The binder covers a mostly helical surface of the flagellar secretion chaperone FliS from Actinomycetes. Leucines, alanines and glycines make up much of this patch, with a loop tryptophan on one side and a few charged residues around the rim. The binder is a 74-residue minibinder that lays its first and third helices across it.

Target sequence: MTNLSPAMRERYLADVAATASPAKLLLMLFDRLVVDLARGEEALTAGNRPDANTHLKHAQDIVTELHVSLNMDAWDGAAGLAALYTFVETELVNANVQGDVAKVSAVRGLMEPLRDTWREAAMAAAATEG

Starting binder sequence: MKRLEYVLKFIGQLLNLVRELGDDTEEKIDEAHDNMMALLEARGDKLAMRIVRVFHKNFKRILATLTALKKARQ

Co-folded model of the target and the binder:
Amino acid sequence: MTNLSPAMRERYLADVAATASPAKLLLMLFDRLVVDLARGEEALTAGNRPDANTHLKHAQDIVTELHVSLNMDAWDGAAGLAALYTFVETELVNANVQGDVAKVSAVRGLMEPLRDTWREAAMAAAATEG
Amino acid sequence: MKRLEYVLKFIGQLLNLVRELGDDTEEKIDEAHDNMMALLEARGDKLAMRIVRVFHKNFKRILATLTALKKARQ
Repeated sequence: MTNLSPAMRERYLADVAATASPAKLLLMLFDRLVVDLARGEEALTAGNRPDANTHLKHAQDIVTELHVSLNMDAWDGAAGLAALYTFVETELVNANVQGDVAKVSAVRGLMEPLRDTWREAAMAAAATEG
Repeated sequence: MKRLEYVLKFIGQLLNLVRELGDDTEEKIDEAHDNMMALLEARGDKLAMRIVRVFHKNFKRILATLTALKKARQ
């Protein structure tokens, strides 16, 4: 059951992500973001600043990817979403520099409901009413 | 197509409201929700109504978090 090598699992997941729909990739990015935030929060609580830096920098990279991938022309809400991403990018930098666990927890409190919102939107797009 | 348009419109309204983060933002989010629910009920789109209800709940949580962060900076 558990004798698949980590390298084989990683390559399989990369192959699936390469063929995944844009909505699935978005949800995968949000899921990874929430994990990185939880790991960063855990590391800061333990006083492990090097681990926190690794996790929080990865979380920052994900938010930046979400931000640069945002189509500002397609949608009336894009400005509001871009502002939220900018706020989160700033908060994560400050949380990492300051070792501030509460800032990481607050960013989780923003990103988890947003992930859940996109999950529902993706489900709505998959459901047809004909 | 129409369901996705209404869903995206509602999400956009909520994102713009939390961007401004005024004292009346919660009231405006509740009003936007009630207005969208009335529109969807008139169209008979029960699935969209369920989705909008989930968005409302999620954005109330986002608003609470942003409000707490604003208070902490004072």

Nothing here is measured in a laboratory; all structures and outcomes are computed. Every target residue named below is numbered 75 or higher, so lower numbers belong to the binder. Each round alters the current lead, meaning the best design so far.

Round 1. Is T65K a gain, a loss or a wash?

Prediction: A loss. In helix 3, T65 rests against target A106 and L110. With lysine there, the binder cannot be placed reliably, perhaps because a long, charged side chain suits this nonpolar spot poorly. The starting design remains the current lead.

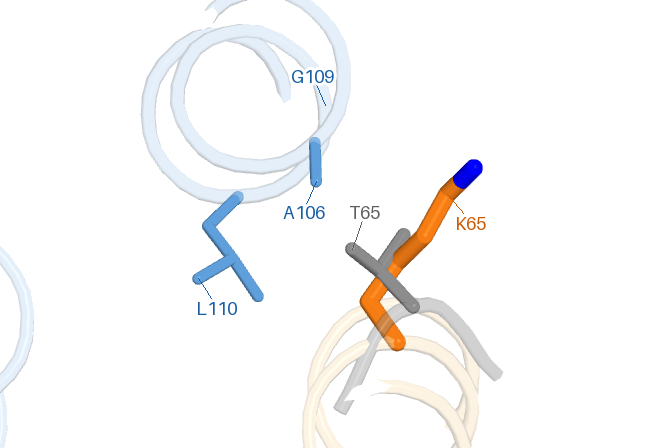
T65K beside target A106, G109 and L110, with the old side chain gray, the new one orange and the target's residues blue. The close-ups each come from a single predicted structure, whose polar contacts are dashed; the discussion ignores those that don't recur across predictions.

Round 2. What verdict would you give L69M?

Prediction: Very favourable; binding goes up sharply. L69 in helix 3 touches target F87 and A106. Methionine keeps both and also reaches E91 and L110, suggesting that its longer, flexible chain fills this space better than branched leucine. L69M is carried forward.

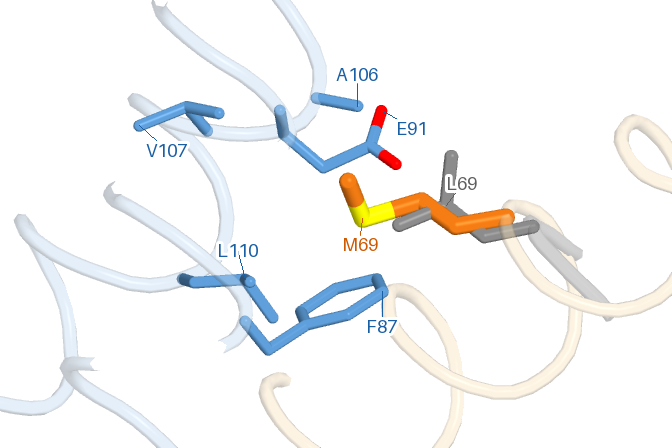
L69M among target F87, E91, A106, V107 and L110.

Round 3. Rank I51H plus I62P against the current lead: which is expected to bind more strongly?

Prediction: The current lead, by far. In helix 3, I51 meets target E120 and A124, while I62 sits on P113 and L114. The variant has no dependable docked structure. Proline tends to break helices, a plausible cause, but the histidine may share the blame.

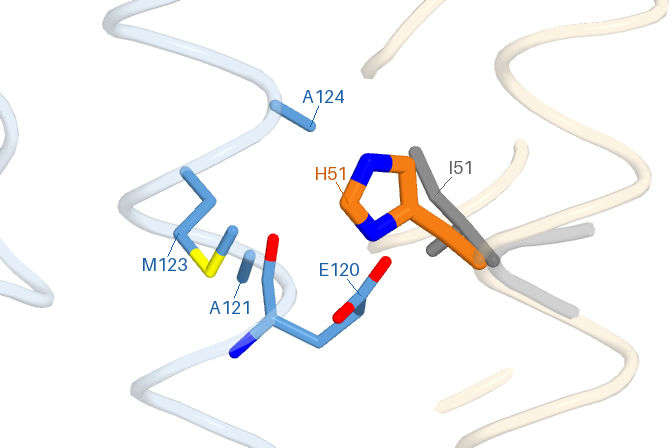
I51H, laid onto the earlier design's pose, near target E120, A121, M123 and A124.

Round 4. How does R19K fare against the current lead?

Prediction: About equally. Arginine and lysine both lie against target G80 and A83 from helix 1. Exchanging one long, positive side chain for another seems to change little, and R19 stays.

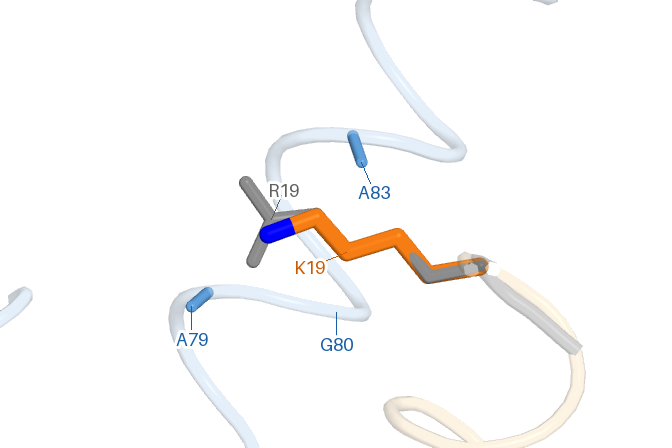
R19K beside target A79, G80 and A83.

Round 5. With M69 now in place, does T65K cost predicted affinity?

Prediction: Yes, a great deal, and it is dropped. Lysine keeps threonine's contacts with target A106 and L110 and adds G109, while binder L66 picks up target L84. Added contact need not help: the likely price is crowding, or a charge held against nonpolar surface.

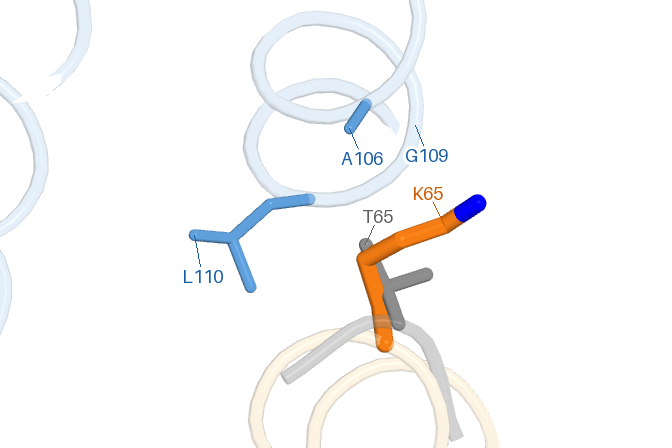
T65K against target A106, G109 and L110.

Round 6. Is G12K together with N58M worth making?

Prediction: Probably not; binding falls steeply. G12 in helix 1 only grazes target W75 and G77. N58 in helix 3 leans on target P113 and hydrogen-bonds to T117. The variant's placement is uncertain. Methionine cannot replace that hydrogen bond, and lysine may crowd the target's loop, but the two effects cannot be separated.

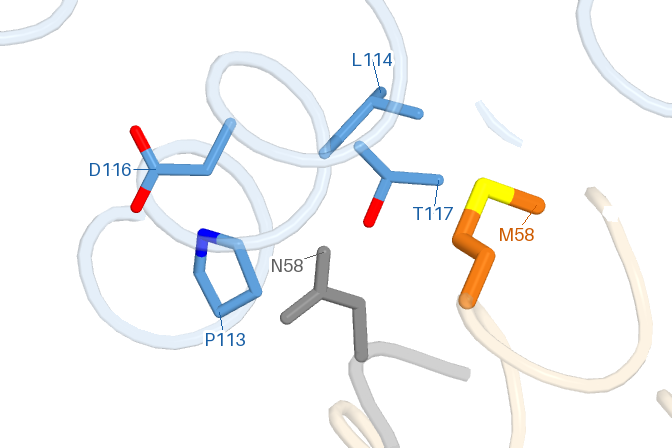
N58M near target P113, L114, D116 and T117.

Round 7. A quick check on T65Y with R73Y: gain, loss or wash?

Prediction: A large loss. In the current lead, T65 touches target A106 and L110, and R73, further along helix 3, forms a salt bridge with target E91. No trustworthy complex emerges with the two tyrosines. Bulk at 65 and the missing charge at 73 could each contribute.

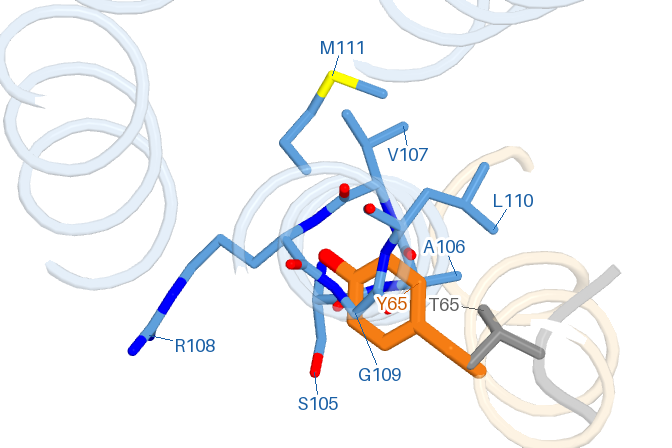
T65Y, laid onto the earlier design's pose, along target S105 through M111.

Round 8. What is your verdict on T65I?

Prediction: Very unfavourable; binding drops a long way. Isoleucine retains target A106 and L110 and adds G109, and binder L66 gains target L84, just as with lysine. Since isoleucine is uncharged, charge alone cannot explain both results. Threonine's small size or its hydroxyl probably matters.

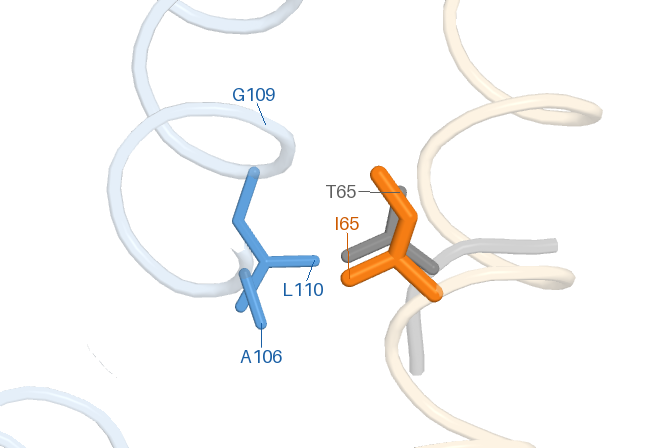
T65I beside target A106, G109 and L110.

Round 9. Which should bind more strongly in the model, the current lead or a variant with L15F and R61F?

Prediction: The current lead, by a wide margin. L15 in helix 1 nestles against target W75, G80 and L81, and R61 in helix 3 touches target P113. The variant finds no reliable position. A rigid ring may be too bulky at either site, though neither is tested alone.

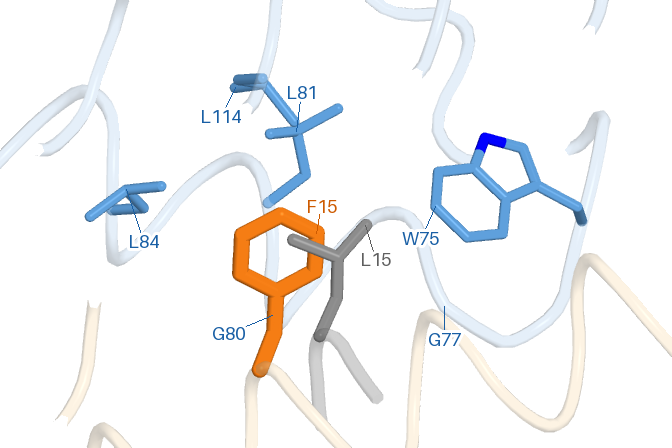
L15F among target W75, G77, G80, L81, L84 and L114.

Round 10. How does R19A fare compared with the current lead?

Prediction: It fares better. Alanine keeps target G80 but gives up A83, and binder V54 loses touch with target E120. These contacts do not explain the gain. Since lysine makes no clear difference, shedding length or positive charge may be what helps. R19A joins the current lead.

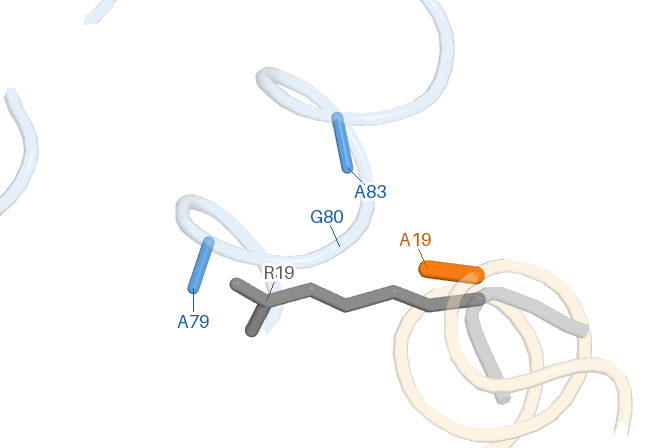
R19A next to target A79, G80 and A83.

Round 11. Does the I62A variant lose modelled affinity?

Prediction: Yes, heavily, so I62 stays. Isoleucine covers target P113 and L114, whereas the alanine variant cannot be docked with any certainty. Alanine suits helices well, so the loss points to missing hydrophobic bulk in the middle of the interface.

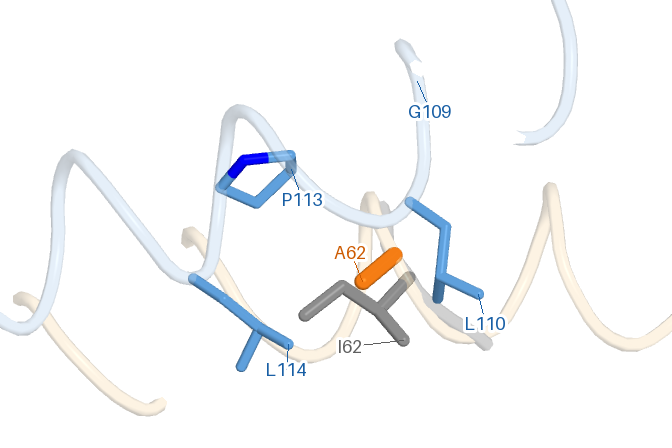
I62A facing target G109, L110, P113 and L114.

Round 12. Consider R61I: is it worth it?

Prediction: Not for binding; little change is expected. R61 only brushes target P113. Isoleucine settles against it more fully without evident benefit, which suggests a peripheral position. The current lead keeps its arginine.

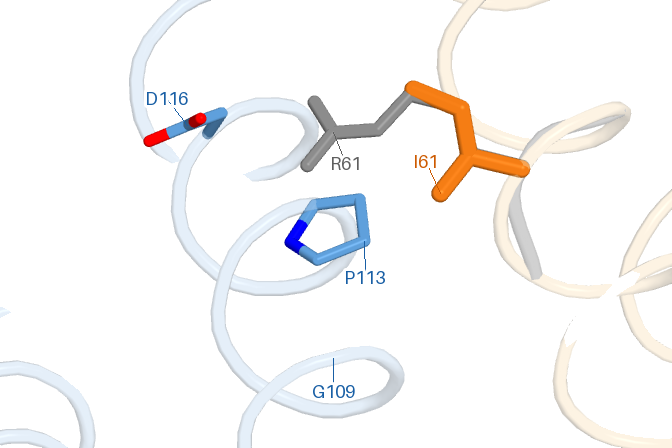
R61I near target G109, P113 and D116.

Round 13. Taken together, are V54R and R73N a gain, a loss or a wash?

Prediction: A gain. V54 in helix 3 has no lasting target contact, while arginine lies along target E120 and forms a salt bridge with it; binder I51 loses its own contact there. At 73, asparagine trades arginine's packing against target F87 and salt bridge to E91 for hydrogen bonds to E91 and K103. Either polar pairing could account for the improvement, and both swaps are kept.

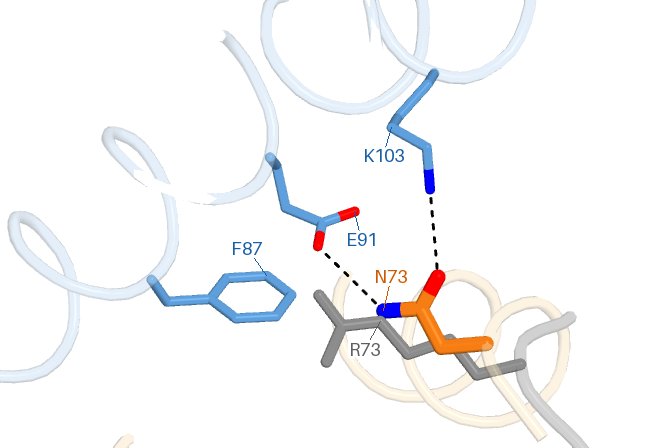
R73N with target F87, E91 and K103.

Round 14. How would you judge L15M?

Prediction: Neutral; binding is about flat. L15 touches target W75 and L81 in the current lead. Methionine adds G77 and G80, while binder V7 loses target A121. Both nonpolar chains appear to fit, and leucine is retained.

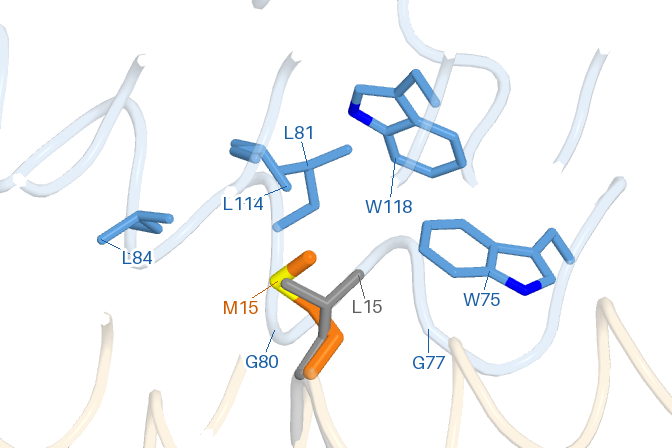
L15M among target residues including W75, G77, G80 and L81.

Round 15. Rank G12E against the current lead: which is the stronger predicted binder?

Prediction: The current lead. Where glycine skims target W75 and G77, glutamate presses on W75, D76 and G77 and hydrogen-bonds to W75. It also brings a negative charge close to D76, and W75 loses its backbone hydrogen bond with binder L8 and its packing with I11. Repulsion and disturbed neighbours probably outweigh the new contacts.

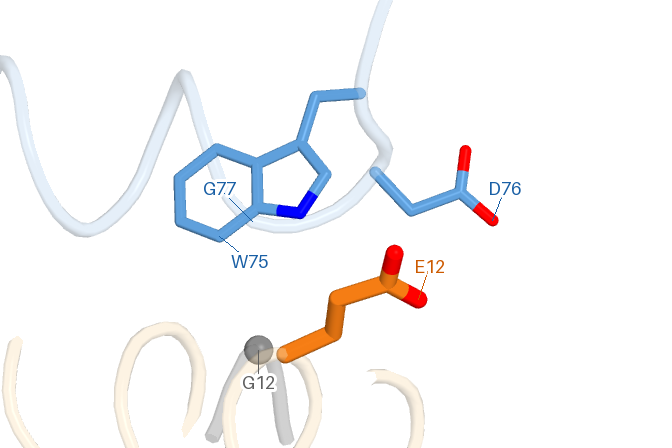
G12E beside target W75, D76 and G77.

Round 16. Briefly, how does T65Y fare on its own?

Prediction: Much worse, so threonine stays. Tyrosine adds target G109 to the existing A106 and L110 contacts, and L110 gains binder I62 but loses M69. As with lysine and isoleucine, a larger residue reaches G109 and the design suffers, consistent with a tight space.

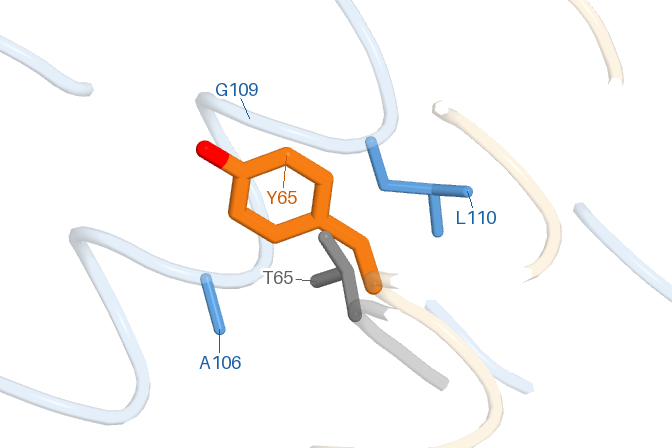
T65Y against target A106, G109 and L110.

Round 17. Does pairing K2T with F55I cost predicted affinity?

Prediction: No, affinity rises. Position 2, in a loop, makes no consistent target contact as either residue. In helix 3, F55 touches target T117, E120 and A121, and isoleucine keeps T117 and E120. Meanwhile binder R3 and V7 reach target A124, and R3 hydrogen-bonds to the A127 backbone. A smaller residue at 55 may let helix 1 settle closer, although K2T could also contribute. Both enter the current lead.

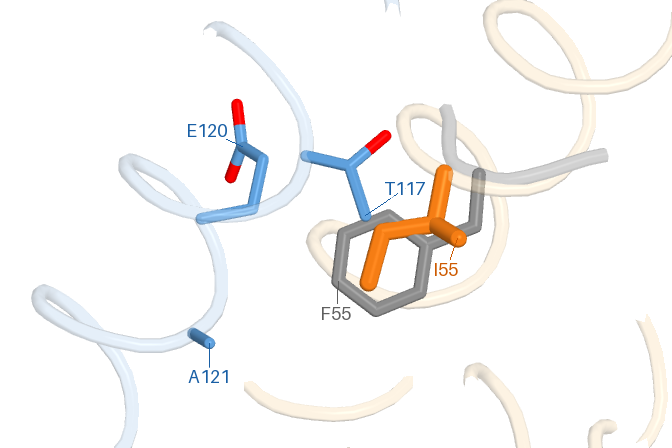
F55I facing target T117, E120 and A121.

Round 18. Would L8I be worthwhile?

Prediction: Not for binding, which stays about level. In helix 1, isoleucine preserves leucine's backbone hydrogen bond to target W75 and adds packing there, but binder R3 loses its bond to target A127. The changes may offset each other, and L8 remains.

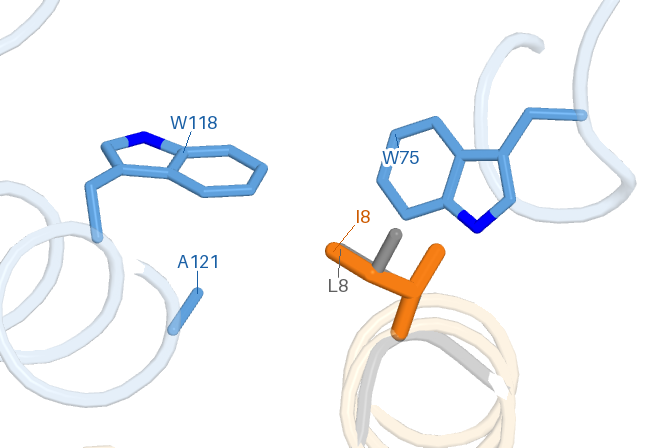
L8I near target W75, W118 and A121.

Round 19. A quick check on N16T: gain, loss or wash?

Prediction: A wash. N16 in helix 1 hydrogen-bonds to the backbone of target D76 and G80, which threonine hardly reaches. Those bonds seem to add little, perhaps because water can replace them. The swap is not kept.

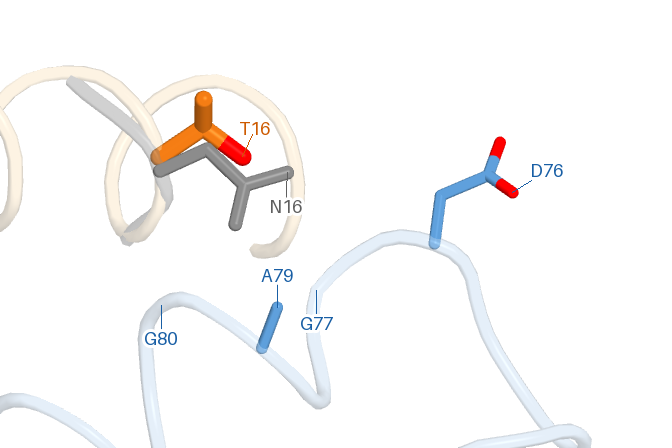
N16T beside target D76, G77, A79 and G80.

The best design overall is the lead from round 17, carrying K2T, R19A, V54R, F55I, L69M and R73N. It is predicted to bind far better than the start, and its interface is modelled with confidence.

Final binder sequence: MTRLEYVLKFIGQLLNLVAELGDDTEEKIDEAHDNMMALLEARGDKLAMRIVRRIHKNFKRILATLTAMKKANQ

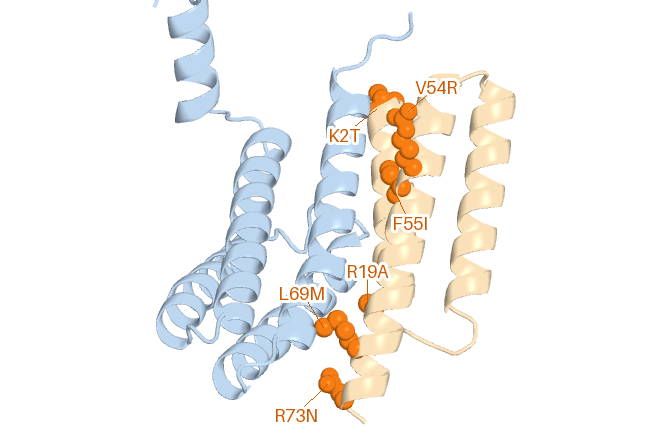
The whole final complex, with the target pale blue, the binder pale orange and side chains that differ from the start as orange spheres.

Against FliS, the predictions favour a nonpolar core of carefully sized side chains. Helix 3 needs hydrophobic bulk at 62, as isoleucine supplies over target P113 and L114, a small threonine at 65, and a flexible methionine at 69, which joins L66 against target F87 and L110. In helix 1, I11 and either leucine or methionine at 15 cover target W75, while glycine at 12 and alanine at 19 do better than the long, charged alternatives tried.

Around that core, the predictions favour arginine at 54 for target E120, asparagine at 73 for target E91 and K103, and isoleucine at 55, though each is supported only as part of a paired swap. N58 retains its hydrogen bond to target T117, and positions 8, 16 and 61 tolerate the single swaps tried. The computed results argue against enlarging 65, shrinking 62, placing a negative charge beside target D76 and, less directly, putting proline in helix 3.